Interviewer: The target is a SiaC family regulatory phosphoprotein domain-containing protein: MSIEIIQPGSNNIPRITYDQDEDVLSITGRSIAERPEIIYAPLEEWIRAHLNRFTALRLVIFLEYINSGSSKALRDVLRMISGYRAPRYRIRITWLYEEDDEAMHELGEHYRDAAGVNMDVQMVL

The starting binder is a nanobody, numbered sequentially along its chain: QLQLVESGGGLVQAGGSMRLSCAASRNIEYDIVGWHRQAPGKQRELVAKIAIDKIKYADSVKGRFTISRDNTKNTVYLQMNSLKVEDTAVYYCAAFDLKTVETYWGQGTQVTVSS

A model of the two together, with the target as the first chain:
Amino acid sequence: MSIEIIQPGSNNIPRITYDQDEDVLSITGRSIAERPEIIYAPLEEWIRAHLNRFTALRLVIFLEYINSGSSKALRDVLRMISGYRAPRYRIRITWLYEEDDEAMHELGEHYRDAAGVNMDVQMVL
Amino acid sequence: QLQLVESGGGLVQAGGSMRLSCAASRNIEYDIVGWHRQAPGKQRELVAKIAIDKIKYADSVKGRFTISRDNTKNTVYLQMNSLKVEDTAVYYCAAFDLKTVETYWGQGTQVTVSS
Repeated sequence: MSIEIIQPGSNNIPRITYDQDEDVLSITGRSIAERPEIIYAPLEEWIRAHLNRFTALRLVIFLEYINSGSSKALRDVLRMISGYRAPRYRIRITWLYEEDDEAMHELGEHYRDAAGVNMDVQMVL
Repeated sequence: QLQLVESGGGLVQAGGSMRLSCAASRNIEYDIVGWHRQAPGKQRELVAKIAIDKIKYADSVKGRFTISRDNTKNTVYLQMNSLKVEDTAVYYCAAFDLKTVETYWGQGTQVTVSS
């Protein structure tokens, strides 16, 4: 089984998966739940455990929409990741946005600046 | 590596219909997939795409073209109806792998609409 489903996703809840073969954690979809901690607290715990065990993380984020509560929770996850500064950690984060989605483009730029995390902000096809 | 192979192109009369298929070498359910086209002397342009649950069409094809995906066959389709001479182009299947952050293109298939 090469794909671990951390969060299966729905209309309001992002899909979160870890692909063991590609070694990539992915967050995709829409993040507009009223109680984002139900989603993002387990994600934070998973990331801490993963980095403690493997010292490497590839994280890809592609969101169609995110509400303010979820936005704050995700920023806190990214800030937590930014604390892993020792040279043994190999962390790559990519924020993807569509060409016509200036809101998501600007949000990715904001997270990179505000969380102090080395994150690529990249337009998709 | 993801391989994409288009089929279904050819010659069709204006007003006619044609369906393009794009067979992928792996499951593409969670990729961004779509169709682009390039007419002689023009830049490649988006025709239609599926991103997560959202479908987009170029304004010039809305109401005439339909993109769909069959995940059990790893295949993306473009149903083209009410074809116009202006639709003549090489049509390319594209997929963006959200995990590797890479874009893959098919070889293209020629669609020629005669008046």

Where does it sit?

Designer: On target strands carrying Val60, Phe62 and Leu96, bordered by charged residues and the chain's end, Val124 and Leu125. Every structure and outcome here is computed, and nothing is measured. Each step modifies the template, the best design so far.

Interviewer: Does p.Lys54Arg, in CDR2, make it a worse binder?

Designer: No, predicted binding is about the same, so the template stays. Lysine forms a salt bridge with target Glu98; arginine pairs with Glu64 instead, apparently an even trade.

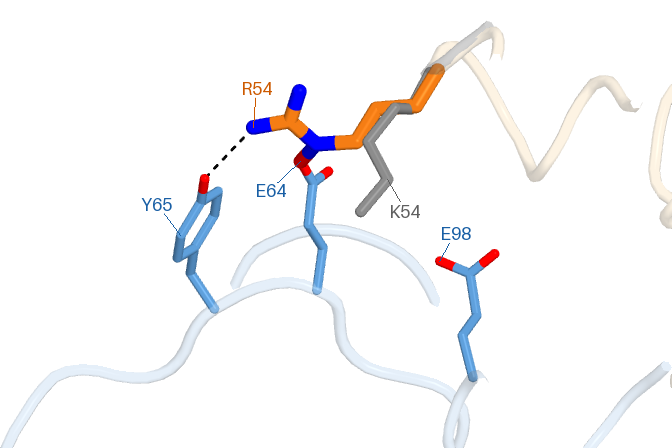
The p.Lys54Arg replacement, old side chain gray and new orange, with target Glu64, Tyr65 and Glu98 in blue. Here and below, any dashes link polar atoms that lie close in one sampled model; the text counts only contacts that most of the models share.

Interviewer: What does p.Ile32Ala/p.Thr100Lys/p.Val101Tyr, spanning CDR1 and CDR3, do to affinity?

Designer: It lowers predicted affinity. Lys100 and Tyr101 gain contacts, but position 32 leaves target Phe62 and Val124 for Leu125. The pose shifts, and binder Ile52 also loses that phenylalanine. No single replacement can be blamed.

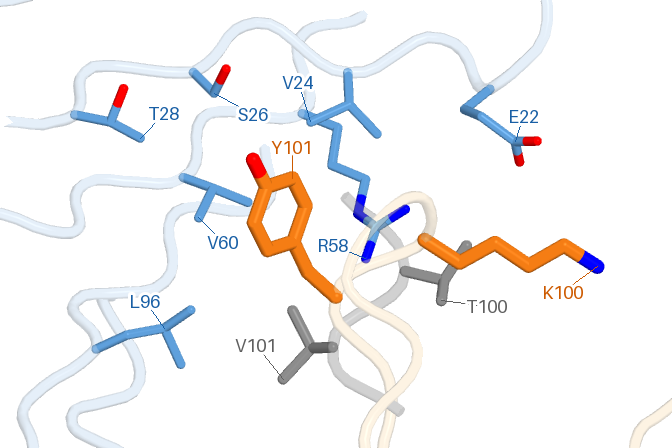
The p.Thr100Lys/p.Val101Tyr replacements with target Glu22, Val24, Arg58, Val60 and Leu96.

Interviewer: Up, down or flat after p.Lys54Asn?

Designer: Flat, in the model. The bridge to target Glu98 goes, while binder Ala51 settles against target Phe62. That bridge seems dispensable.

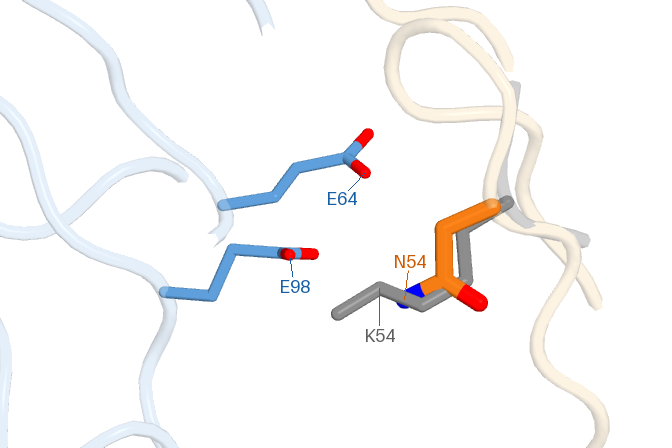
The p.Lys54Asn replacement with target Glu64 and Glu98.

Interviewer: Would p.Tyr30Phe, in CDR1, leave binding unaffected?

Designer: No, predicted binding drops. Tyrosine rests against target Arg15 and hydrogen-bonds to it; phenylalanine, lacking the hydroxyl, only grazes it. Binder Phe96 also loses target Leu125.

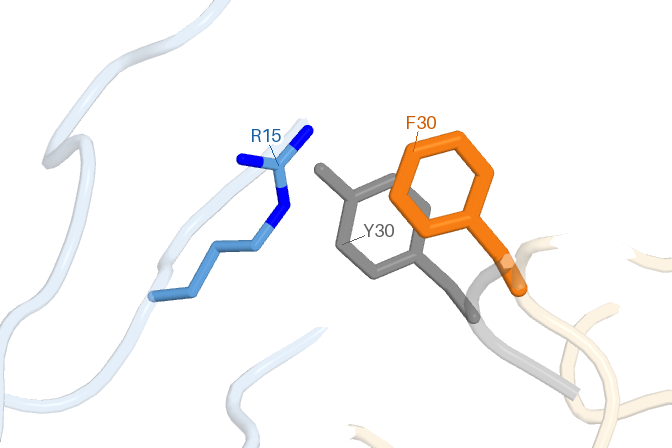
The p.Tyr30Phe replacement with target Arg15.

Interviewer: Is p.Thr103Ala, in CDR3, an improvement or a regression?

Designer: A predicted improvement, and the new template. Either side chain only brushes target Leu125, but binder Val101 now reaches target Val60. The smaller residue may let the loop settle closer.

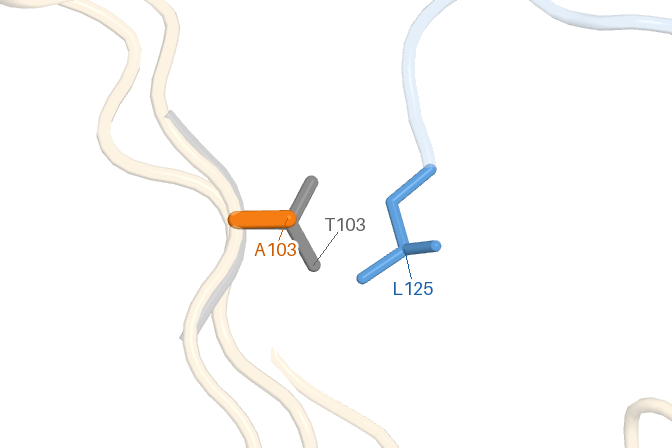
The p.Thr103Ala replacement with target Leu125.

Interviewer: Would p.Lys99His, in CDR3, help or hurt?

Designer: It is predicted to hurt. Lysine lies against target Val24, pairs with Asp19 and has a backbone hydrogen bond with Arg58. Histidine, shorter and mostly neutral, keeps only glancing contacts.

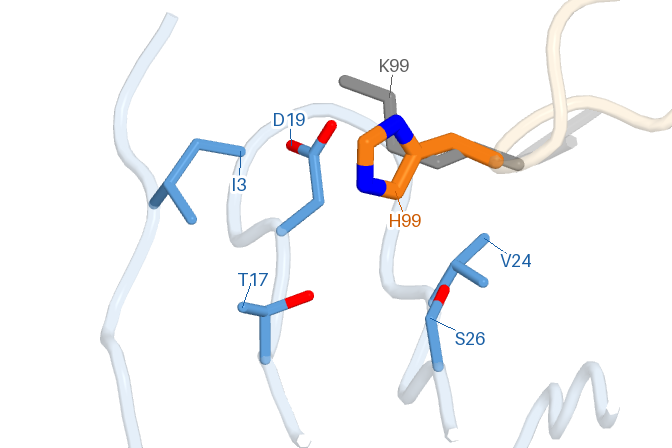
The p.Lys99His replacement with target Thr17, Asp19, Val24 and Ser26.

Interviewer: Is binding worse after p.Lys54Ile?

Designer: No, it is modelled as about the same. Isoleucine leans on target Glu64 and gives up the Glu98 bridge. Binder Lys56 picks that up, perhaps compensating.

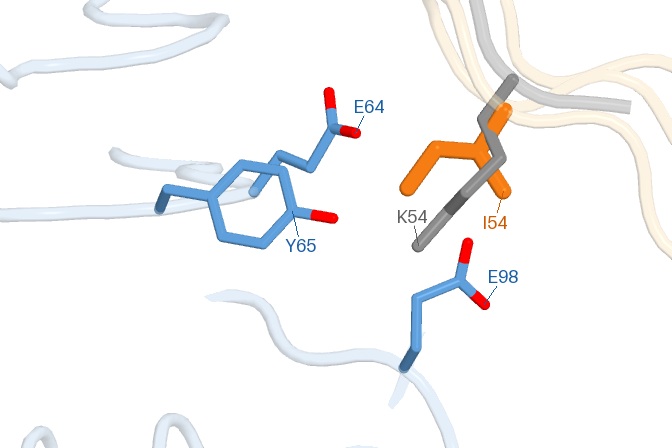
The p.Lys54Ile replacement with target Glu64, Tyr65 and Glu98.

Interviewer: What does p.Ile32Leu do to affinity?

Designer: It lowers computed affinity. Both isomers contact target Phe62 and Val124, but binder Tyr30 stops resting on target Arg15. Different branching may disturb CDR1.

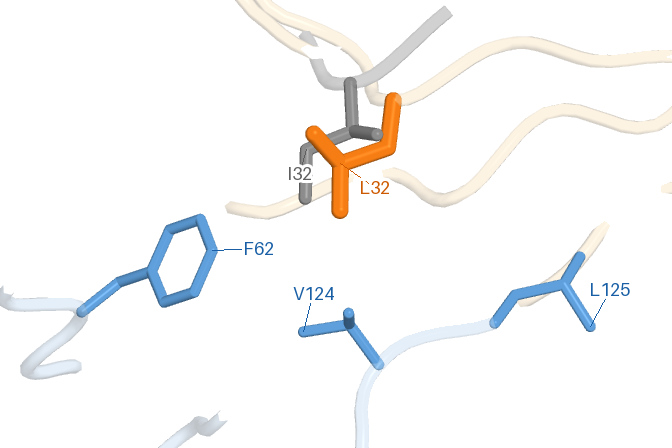
The p.Ile32Leu replacement with target Phe62, Val124 and Leu125.

Interviewer: Up, down or flat after p.Tyr30Phe/p.Phe96Val/p.Lys99Thr?

Designer: Far down, by prediction, with no reliable pose to inspect. In the template, Tyr30 meets target Arg15, CDR3's Phe96 covers target Leu96, Val124 and Leu125, and Lys99 pairs with target Asp19. Altering all three probably removes too much support.

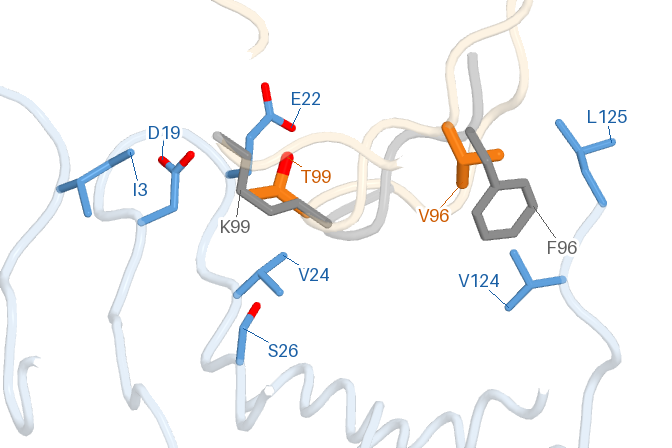
The p.Phe96Val/p.Lys99Thr replacements with target Asp19, Val24, Val124 and Leu125.

Interviewer: Is it true that p.Ala51Val, in CDR2, leaves binding unaffected?

Designer: No, predicted binding rises, and this becomes the template. Alanine hardly reaches target Glu98, whereas valine fits against both Glu98 and Phe62, plausibly filling a gap. Binder Lys54 and Lys56 also gain bridges to target Glu64 and Glu98, respectively.

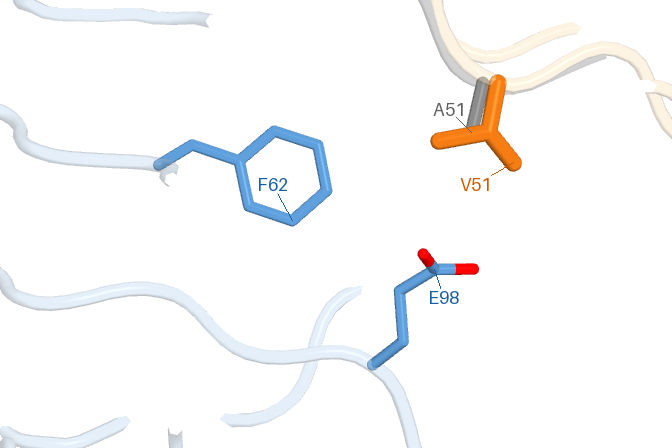
The p.Ala51Val replacement with target Phe62 and Glu98.

Interviewer: On this template, is p.Tyr30Phe an improvement or a regression?

Designer: Neither; it is predicted to be on par, so tyrosine stays. Here tyrosine has no hydrogen bond to lose, and phenylalanine preserves the packing against target Arg15, which may explain the difference from before.

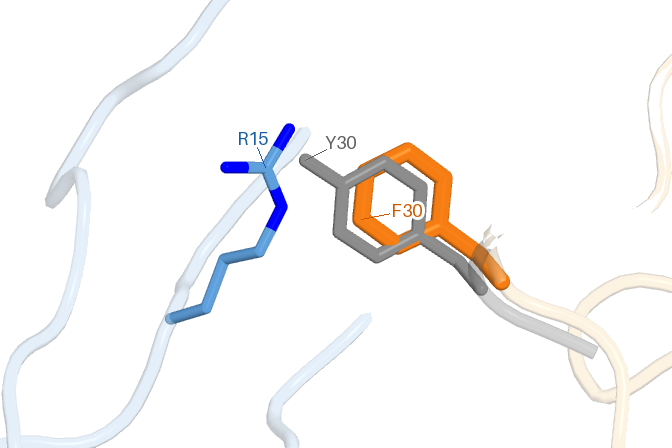
The p.Tyr30Phe replacement beside target Arg15.

Interviewer: Would p.Asp53Glu/p.Lys56Phe/p.Val101Ile help or hurt?

Designer: Hurt, the model says. In CDR2, position 53 loses its salt bridge to target Arg30, and position 56 its bridges to target Glu98 and Asp100. Ile101 keeps target Val60 and Thr94 but loses Leu96. This step cannot separate those losses.

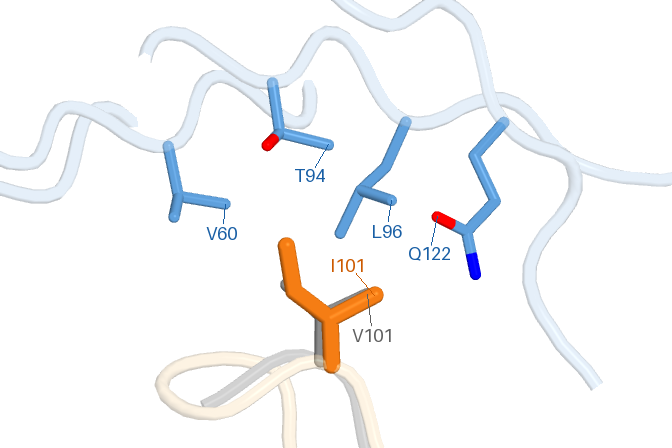
The p.Val101Ile replacement with target Val60, Thr94, Leu96 and Gln122.

Interviewer: Is binding worse after p.Lys56Tyr?

Designer: No, it is predicted to be similar. Tyrosine exchanges both bridges for a hydrogen bond to target Glu98, and binder Lys49 loses its bridge to that glutamate. A polar contact may suffice at position 56.

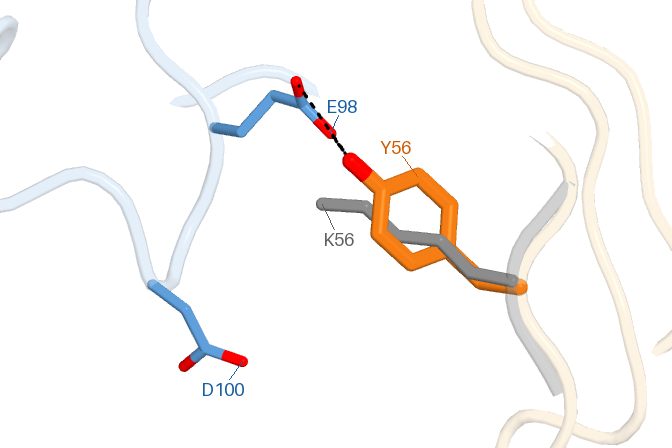
The p.Lys56Tyr replacement with target Glu98 and Asp100.

Interviewer: What does p.Asp53Glu alone do to affinity?

Designer: Nothing meaningful, by prediction. It loses the attraction to target Arg30 but escapes the like charge of Glu64, effects that may cancel. The earlier triple's decline therefore probably involves its other replacements.

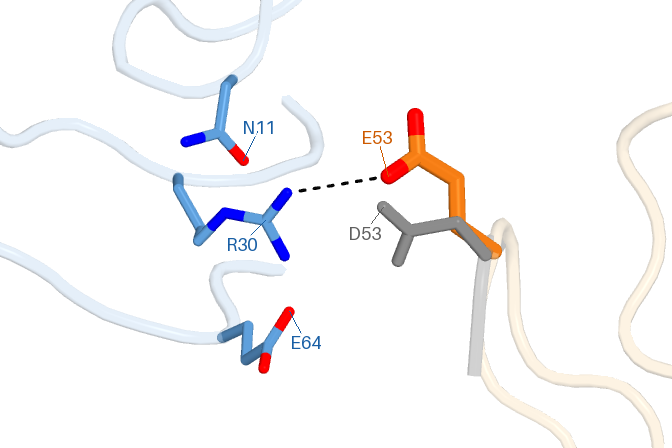
The p.Asp53Glu replacement with target Asn11, Arg30 and Glu64.

Interviewer: Up, down or flat after p.Ala95Gly/p.Lys99Arg/p.Ala103Val, all in CDR3?

Designer: Modelled binding is flat, so the template stays. Arginine retains target Val24 and the Asp19 bridge, suggesting that either long cation serves. Positions 95 and 103 still only skim target Leu125.

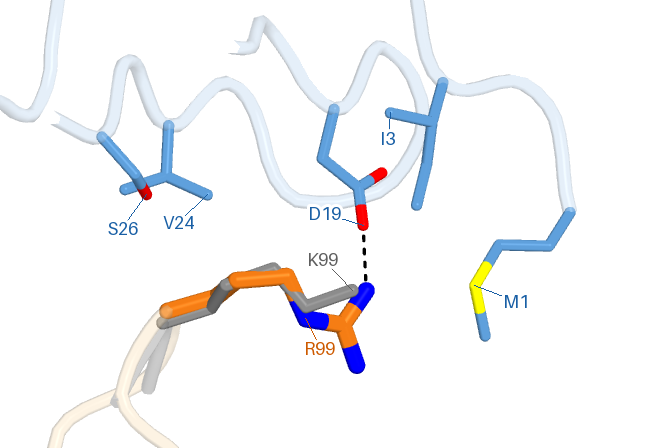
The p.Lys99Arg replacement with target Met1, Asp19 and Val24.

Interviewer: Would p.Ile52Leu/p.Lys54Arg/p.Asp97Ser leave binding unaffected?

Designer: No, predicted binding rises, and all three enter the template. In CDR2, Leu52 keeps target Phe62 and adds Glu64, while Arg54 retains bridges to target Glu64 and Glu98 despite nearing Arg30. Binder Lys49 and Val51 lose contacts with target Glu98, and CDR3's position 97 has no stable contact either way. Leucine's extra packing may help, but the credit cannot be assigned.

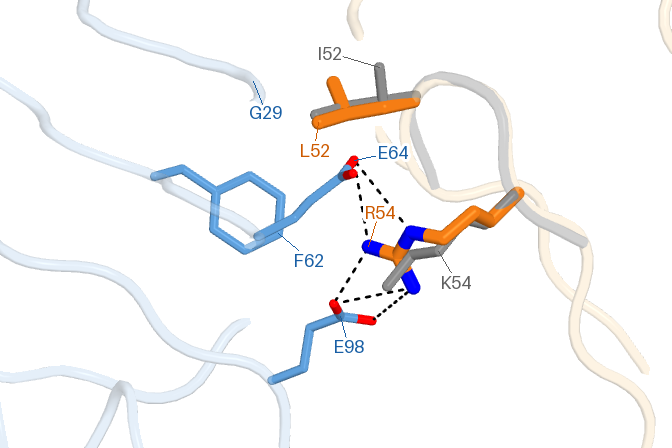
The p.Ile52Leu/p.Lys54Arg replacements with target Gly29, Phe62, Glu64 and Glu98.

Interviewer: Is p.Tyr30Phe/p.Lys56His/p.Leu98Asn an improvement or a regression?

Designer: A large predicted regression. Position 30 loses the hydrogen bond this template makes to target Arg15, and His56 bridges neither target Glu98 nor Asp100. In CDR3, polar Asn98 gives up leucine's contact with target Phe62. Any of these could contribute.

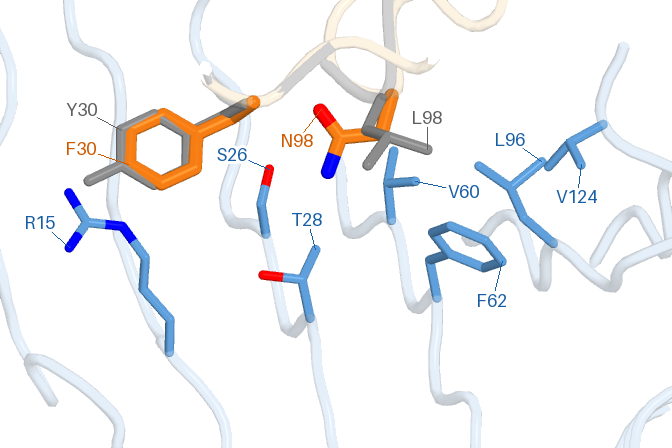
The p.Tyr30Phe/p.Leu98Asn replacements with target Arg15, Val60, Phe62 and Leu96.

Interviewer: Which design comes out best?

Designer: The one carrying p.Ala51Val/p.Ile52Leu/p.Lys54Arg/p.Asp97Ser/p.Thr103Ala, predicted to bind far better than the start, with a confidently modelled interface: QLQLVESGGGLVQAGGSMRLSCAASRNIEYDIVGWHRQAPGKQRELVAKIVLDRIKYADSVKGRFTISRDNTKNTVYLQMNSLKVEDTAVYYCAAFSLKTVEAYWGQGTQVTVSS

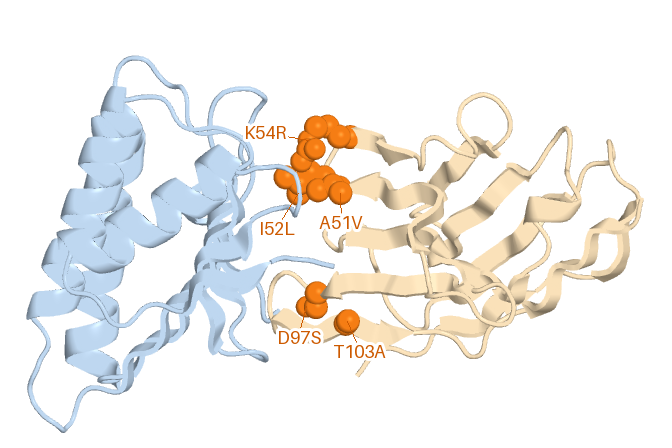
The final complex, target pale blue and binder pale orange, with side chains that differ from the start as orange spheres.

Interviewer: What does this target want from a binder?

Designer: The predictions favor a closely fitted hydrophobic centre. Binder Ile32, Val51, Leu52 and Leu98 surround target Phe62; binder Phe96 and framework Trp105 hold the target's chain end; and binder Val101 covers target Val60, Thr94 and Leu96. At binder position 103, alanine is favored over threonine.

Around that centre, they favor lysine or arginine at binder position 99 for target Asp19, tyrosine at 30 for target Arg15, and lysine or tyrosine at 56 for target Glu98. Binder position 54 tolerates varied side chains.

They argue against histidine at 99, against even the conservative leucine at 32, and against combinations that strip hydrophobic packing and salt bridges together.